# Minibinder variants against hemilipin

The target is the phospholipase A2 hemilipin from Hemiscorpius lepturus.

Target sequence: SWFIWPDTKWCGPGTDAKNESDLGPLEADKCCRTHDHCDYIGAGETKYGLTNKSFFTKLNCKCEAAFDQCLKESIDRAEGSAKSSMEGLHSFYFNTYSPECYEVKCSR

Starting binder sequence: QKKLTFKEMIKFFKKLMKKLEKALKQMPDNDEDEYYYDEENGLETIVRSNRRKRARASRLMMRLLRAAAKAGDEEAARMYASRLMMILHGN

Folding the sequences together gives this model.
Amino acid sequence: SWFIWPDTKWCGPGTDAKNESDLGPLEADKCCRTHDHCDYIGAGETKYGLTNKSFFTKLNCKCEAAFDQCLKESIDRAEGSAKSSMEGLHSFYFNTYSPECYEVKCSR
Amino acid sequence: QKKLTFKEMIKFFKKLMKKLEKALKQMPDNDEDEYYYDEENGLETIVRSNRRKRARASRLMMRLLRAAAKAGDEEAARMYASRLMMILHGN
């Protein structure tokens, strides 16, 4: 897609991947693939007694935390332009944007 | 998956940004967590709010996208558009 982060198949809205094993060369792509399979509540959807009336997708908080950790680990293993690219993605997603998330608990 | 030309991309985002600006103005101006209950299934859902920061990020990306489009800077416009889409879809 036009909106997928460079050198990835999974980082961004939708996916450019042909199948589940199709990954771009950027190590963060594994993190994005896992994140794309996380539970979510899209705009206008109802799950867990919540109707998401906002224009924005809501994501599971545990998945956001796992994504943060996965990106940090990928950055730690990287060098050069690959490292800089993943740092940019991480900083934008968690420092600039800082997504809203949900937690589901059993009340009984 | 069909790729958009620069002109098609700008046209799409002009429409999207109008809708997004309206949606942002209608949102509560606070970051209070929200609680939801599903009595049938015995569930409580807590939304960890970040509405103010999300609104600020959205408005920043829209301002940058408009500037890049006016300048004809296709690379910058694609970058800001991608970031705006990440804000909308949580990727």

All structures and binding outcomes here come from predicted complexes rather than measurements.

## 1. Gln1→Asn/Leu88→Tyr

Binder Gln1 grazes target Ser1, while Leu88, in helix 3, rests on target Phe55 and Phe56 and shares a backbone hydrogen bond with Thr57. By the model, the double mutant is less likely to bind than the starting design, which remains the parent. Asn1 hydrogen-bonds to target Asp16, but Tyr88 retains only Phe55. The ring may be too bulky here, although the mutations are not tested separately.

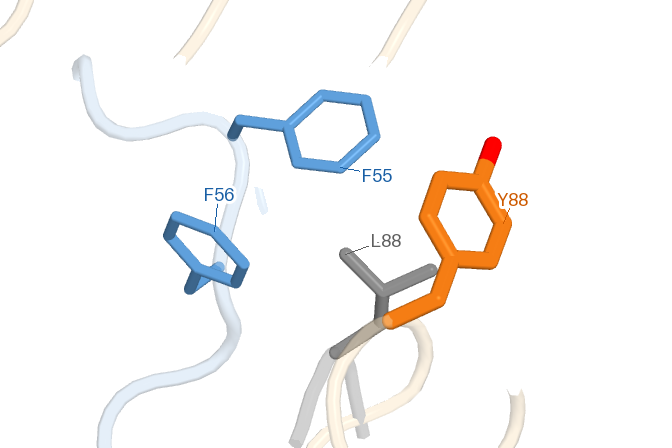
Leu88→Tyr, with the old side chain in gray, the new one in orange, and target Phe55 and Phe56 in blue. In every panel, a dashed line is a polar contact in that particular model; a bond that most other predictions lack is treated as absent in the text.

## 2. Arg78→Tyr

Arg78, in binder helix 3, lies against target Trp2. Predicted binding is essentially unchanged, and the parent is kept. Tyrosine meets the same tryptophan, suggesting that either flat group can cover it.

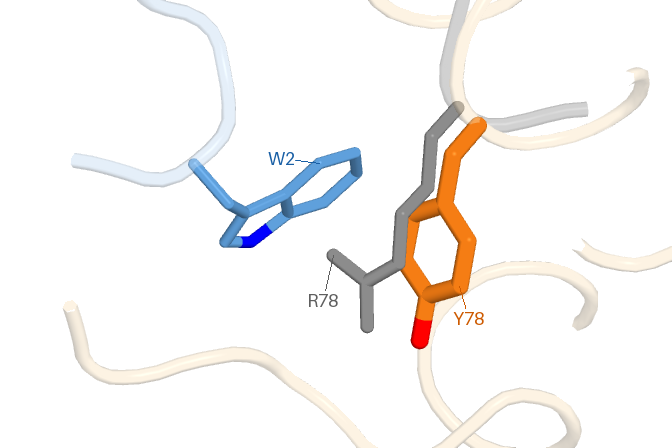
Arg78→Tyr beside target Trp2.

## 3. Leu88→Ile

Binder Leu88 contacts target Phe55 and Phe56, with its backbone bonded to Thr57. The isoleucine variant is more likely to bind, by the model, and becomes the parent. Its partners are the same, so the contacts alone do not explain the gain. Branching nearer the backbone may fit the phenylalanines more closely.

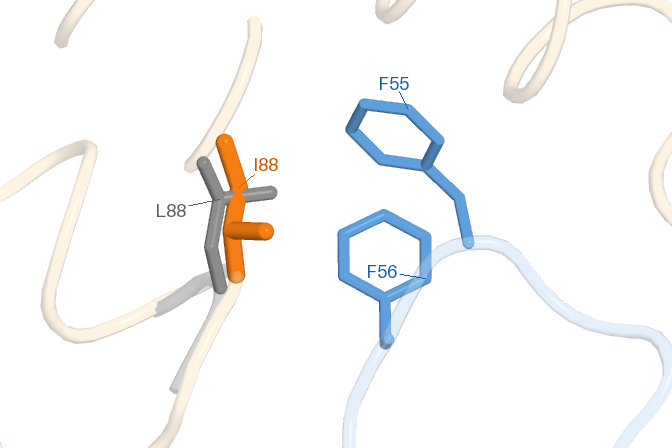
Leu88→Ile with target Phe55 and Phe56.

## 4. Ala23→Asp/Gly90→Gln

Ala23, in binder helix 1, sits on target Phe55, and Gly90, in the binder's tail, only brushes target Leu59 and Tyr97. The model rates this pair much less likely to bind, and it is dropped. Asp23 hydrogen-bonds to target Ser54 and the Phe55 backbone, while Gln90 settles against Phe55. Binder Arg54 loses its salt bridge to target Glu100. Polar groups around an aromatic patch are plausibly costly, but neither mutation can be blamed alone.

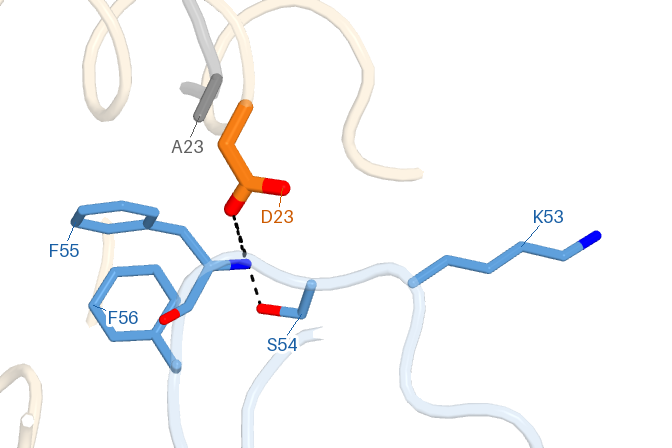
Ala23→Asp near target Lys53, Ser54, Phe55 and Phe56.

## 5. Leu4→Met

Leu4, in the binder's N-terminal loop, touches target Trp2. The mutation leaves the modelled chance of binding about level, so leucine stays. Methionine keeps the contact, as expected of a hydrophobic side chain of similar size.

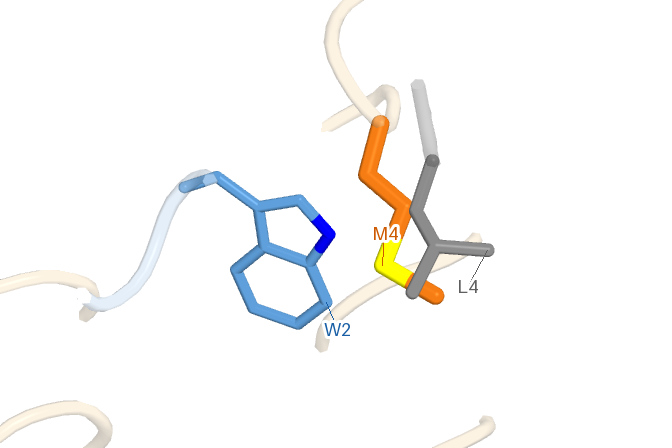
Leu4→Met next to target Trp2.

## 6. Gly42→Trp

Gly42, in binder strand 2, hydrogen-bonds through its backbone to target Ser107. With tryptophan here, binding is predicted to be far less likely, and the parent stands. The model cannot place the variant reliably, so its contacts are unknown. The strand pairing may depend on glycine's small size or backbone freedom.

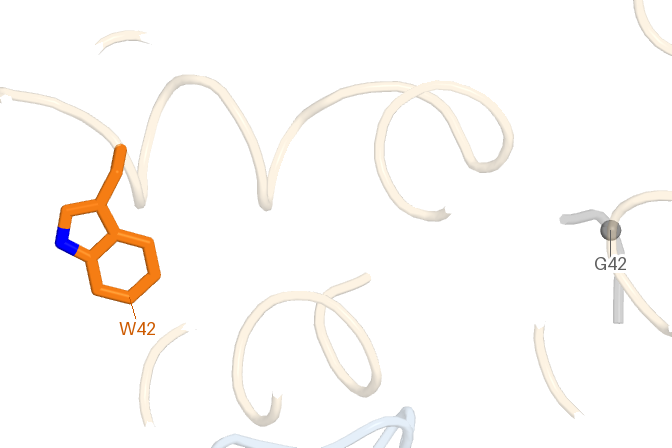
Gly42→Trp, with the old binder superimposed on the new pose and no target residue near enough to draw.

## 7. His89→Arg

His89, at the end of binder helix 3, makes marginal contact with target Thr57. The variant is about as likely to bind as the parent, by the model, and is not retained. Arginine also just skims Thr57, which probably explains why the added charge matters little.

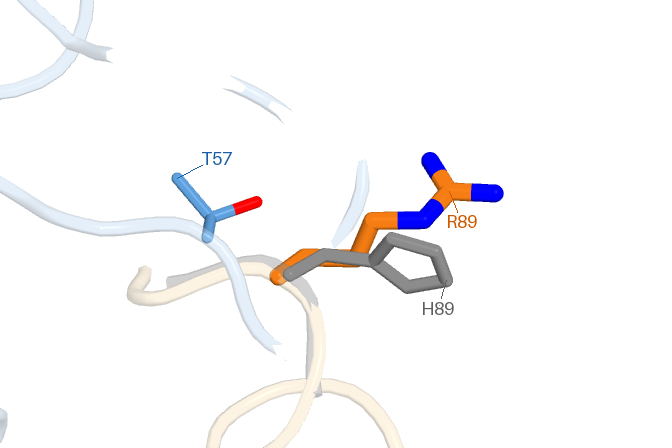
His89→Arg near target Thr57.

## 8. Glu44→Asp/Ile87→Tyr

Glu44, in binder strand 2, pairs with the backbone of target Lys105. Binder Ile87, in helix 3, nestles among target Phe56, Phe92 and Tyr97. Together the mutations make binding much less likely in the model, and both are discarded. No dependable arrangement of the complex emerges. Aspartate generally suits strands poorly and tyrosine could crowd the aromatic cluster, so either may contribute.

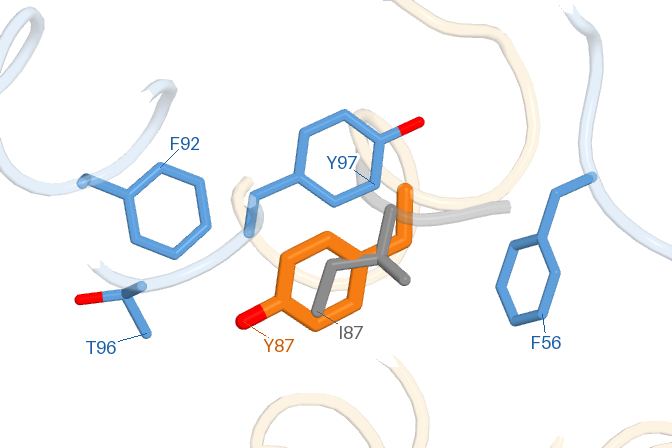
Ile87→Tyr with target Phe56, Phe92, Thr96 and Tyr97.

## 9. Asn41→Trp

Asn41, in the loop before binder strand 2, scarcely reaches target Arg108. The model finds this variant less likely to bind, so asparagine remains. Tryptophan has no consistent target partner, and along the strand binder Thr45 and Val47 lose contact with target Tyr102 and Glu100, respectively. A disturbed turn may shift the strand.

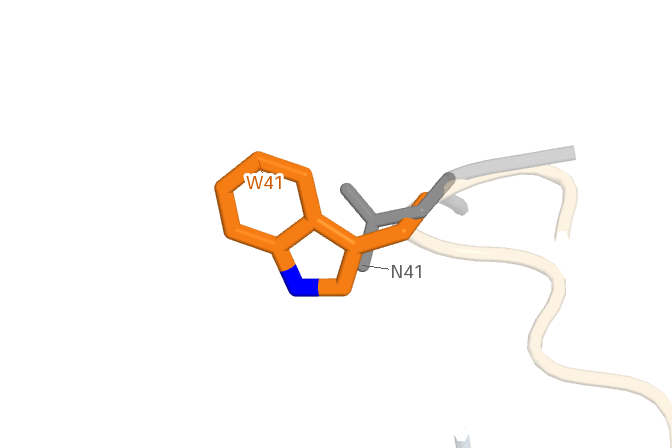
Asn41→Trp, with no target residue close enough to show.

## 10. Ser82→Thr

Ser82, in binder helix 3, touches target Phe3 and hydrogen-bonds to its backbone. Threonine raises the predicted likelihood of binding and is carried forward. It still touches Phe3 but bonds to the backbone of target Trp2, and binder His89 gains contact with target Pro13. The extra methyl group probably improves packing while the hydroxyl stays engaged.

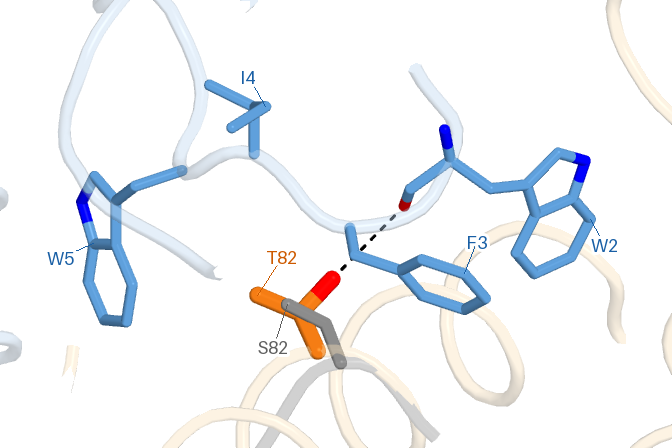
Ser82→Thr alongside target Trp2, Phe3, Ile4 and Trp5.

## 11. Thr45→Val

Thr45, in binder strand 2, hydrogen-bonds to the backbone of target Tyr48 and leans on Tyr102. The model sees no clear difference in binding, and the parent is unchanged. Valine cannot form that bond but contacts both tyrosines, so nonpolar packing may offset the loss.

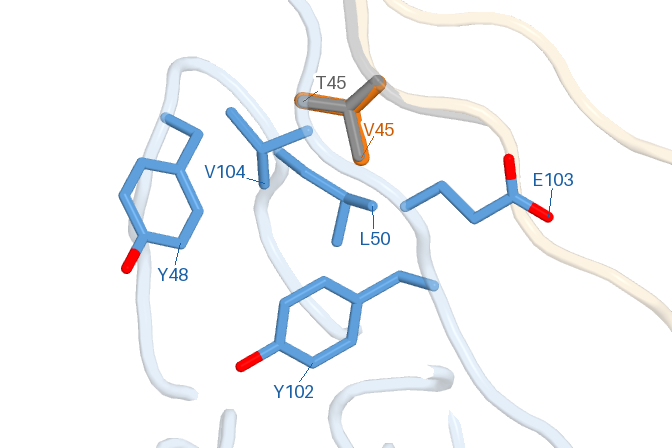
Thr45→Val among target Tyr48, Leu50, Tyr102, Glu103 and Val104.

## 12. Phe12→Tyr/Met61→Tyr

Phe12, in binder helix 1, lightly touches target Phe3, and Met61, in helix 2, lies on target Phe92. Predicted binding holds roughly steady, and the pair is not adopted. Tyr12 has no persistent target contact, while Tyr61 keeps Phe92. Both sites appear tolerant, though opposing effects could cancel.

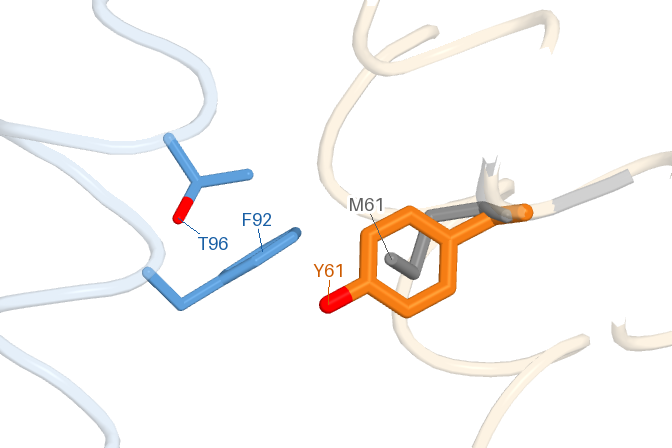
Met61→Tyr beside target Phe92 and Thr96.

## 13. Ile46→Phe/Gly90→Phe

Both binder residues form hydrogen bonds through their backbones, Ile46 in strand 2 to target Glu103 and Gly90 in the tail to target Tyr93. This combination is less likely to bind, by the model, and is set aside. Phe46 preserves the strand pairing. Phe90 exchanges its hydrogen bond for packing against target Cys11, Gly12, Cys32, His35, Phe67 and Tyr93, while binder Lys19 loses target Phe55 and binder Thr45 loses target Tyr102. Accommodating either ring may unsettle the wider interface.

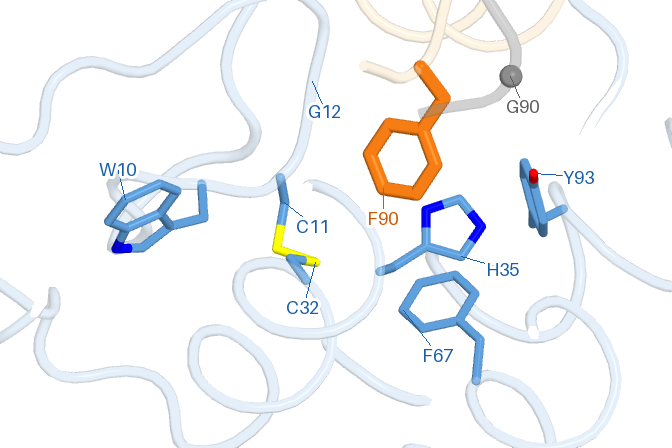
Gly90→Phe with target Trp10, Cys11, Gly12, Cys32, His35, Phe67 and Tyr93.

## 14. Phe12→Tyr/Arg54→Ile

Binder Phe12 lies at the edge of target Phe3. Arg54, in binder helix 2, contacts target Phe56, Tyr97 and Glu100, forming a salt bridge with the last. The model judges the double mutant more likely to bind, and it becomes the parent. Ile54 keeps those neighbors without the salt bridge, and the backbone of binder Asn50 now bonds to Glu100. Tyr12 again lacks a stable partner. A nonpolar residue at position 54 may better suit the nearby rings, but no variant isolates that effect.

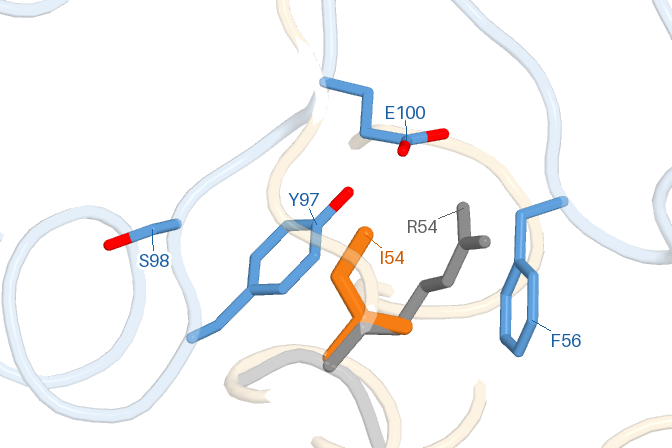
Arg54→Ile with target Phe56, Tyr97, Ser98 and Glu100.

## 15. Ile87→Tyr

Binder Ile87, set between target Phe56, Phe92 and Tyr97, is now mutated alone. Binding becomes less likely in the model, so isoleucine is kept. Tyrosine retains Phe92 and Tyr97 and adds hydrogen bonds with them, but loses Phe56, as does binder Met27. The larger side chain seems to fit this cluster less well. The drop is smaller than in trial 8, hinting that Glu44→Asp also contributes there, although the parents differ.

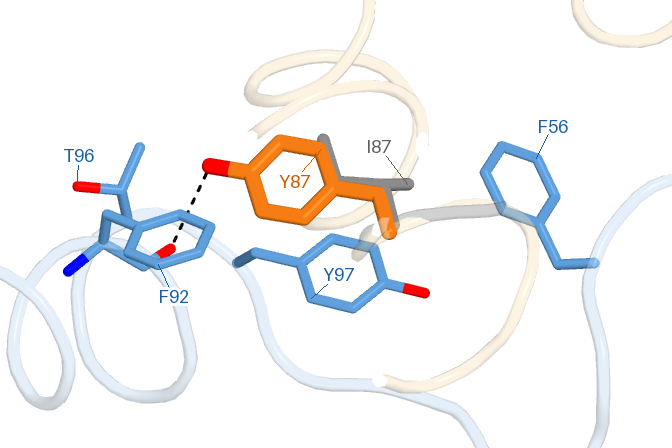
Ile87→Tyr amid target Phe56, Phe92, Thr96 and Tyr97.

## Final design

The top-ranked design comes from trial 14 and carries Phe12→Tyr/Arg54→Ile/Ser82→Thr/Leu88→Ile. By the model, it is far more likely to bind than the starting design, and its interface is predicted with confidence.

Final binder sequence: QKKLTFKEMIKYFKKLMKKLEKALKQMPDNDEDEYYYDEENGLETIVRSNRRKIARASRLMMRLLRAAAKAGDEEAARMYATRLMMIIHGN

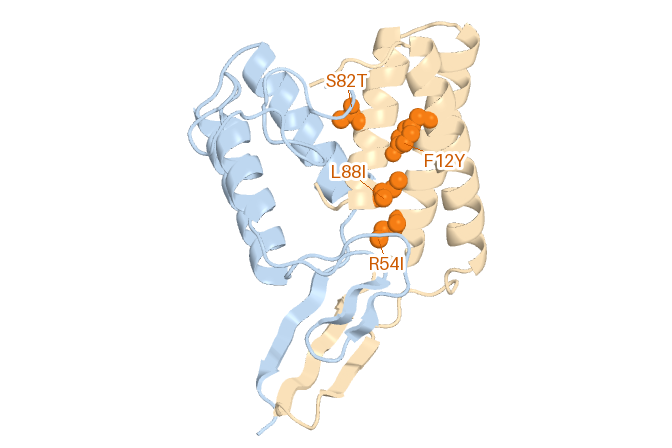
The final complex, with the target in pale blue, the binder in pale orange and side chains that differ from the start as orange spheres.

## What the predictions favor

The predictions favor compact hydrophobic side chains against target Phe55, Phe56, Phe92 and Tyr97. Isoleucine is preferred to tyrosine at binder position 87 and to leucine at 88, and it appears to suit 54. Binder Leu16, Leu20, Ala23 and Leu24 complete the nonpolar surface around Phe55 and Phe56. Near target Trp2 and Phe3, binder position 82 favors threonine, which combines packing with a hydrogen bond to the target backbone.

Binder residues 42 to 48 pair as a strand with target Cys101, Glu103, Lys105 and Ser107, supported by a salt bridge from binder Arg48 to Glu103. The model favors keeping binder Asn41 and Gly42 at the entry to this strand. Binder positions 4, 45, 78 and 89 tolerate the substitutions tried, without clear gain.

The predictions argue against tryptophan at binder position 41 or 42 and tyrosine at 87. Less certainly, because the evidence comes from paired mutations, they disfavor aspartate at 23 or 44, phenylalanine at 46, tyrosine at 88 and larger residues at 90. Across these variants, close fit and an undisturbed strand appear to matter more for predicted binding than added contacts.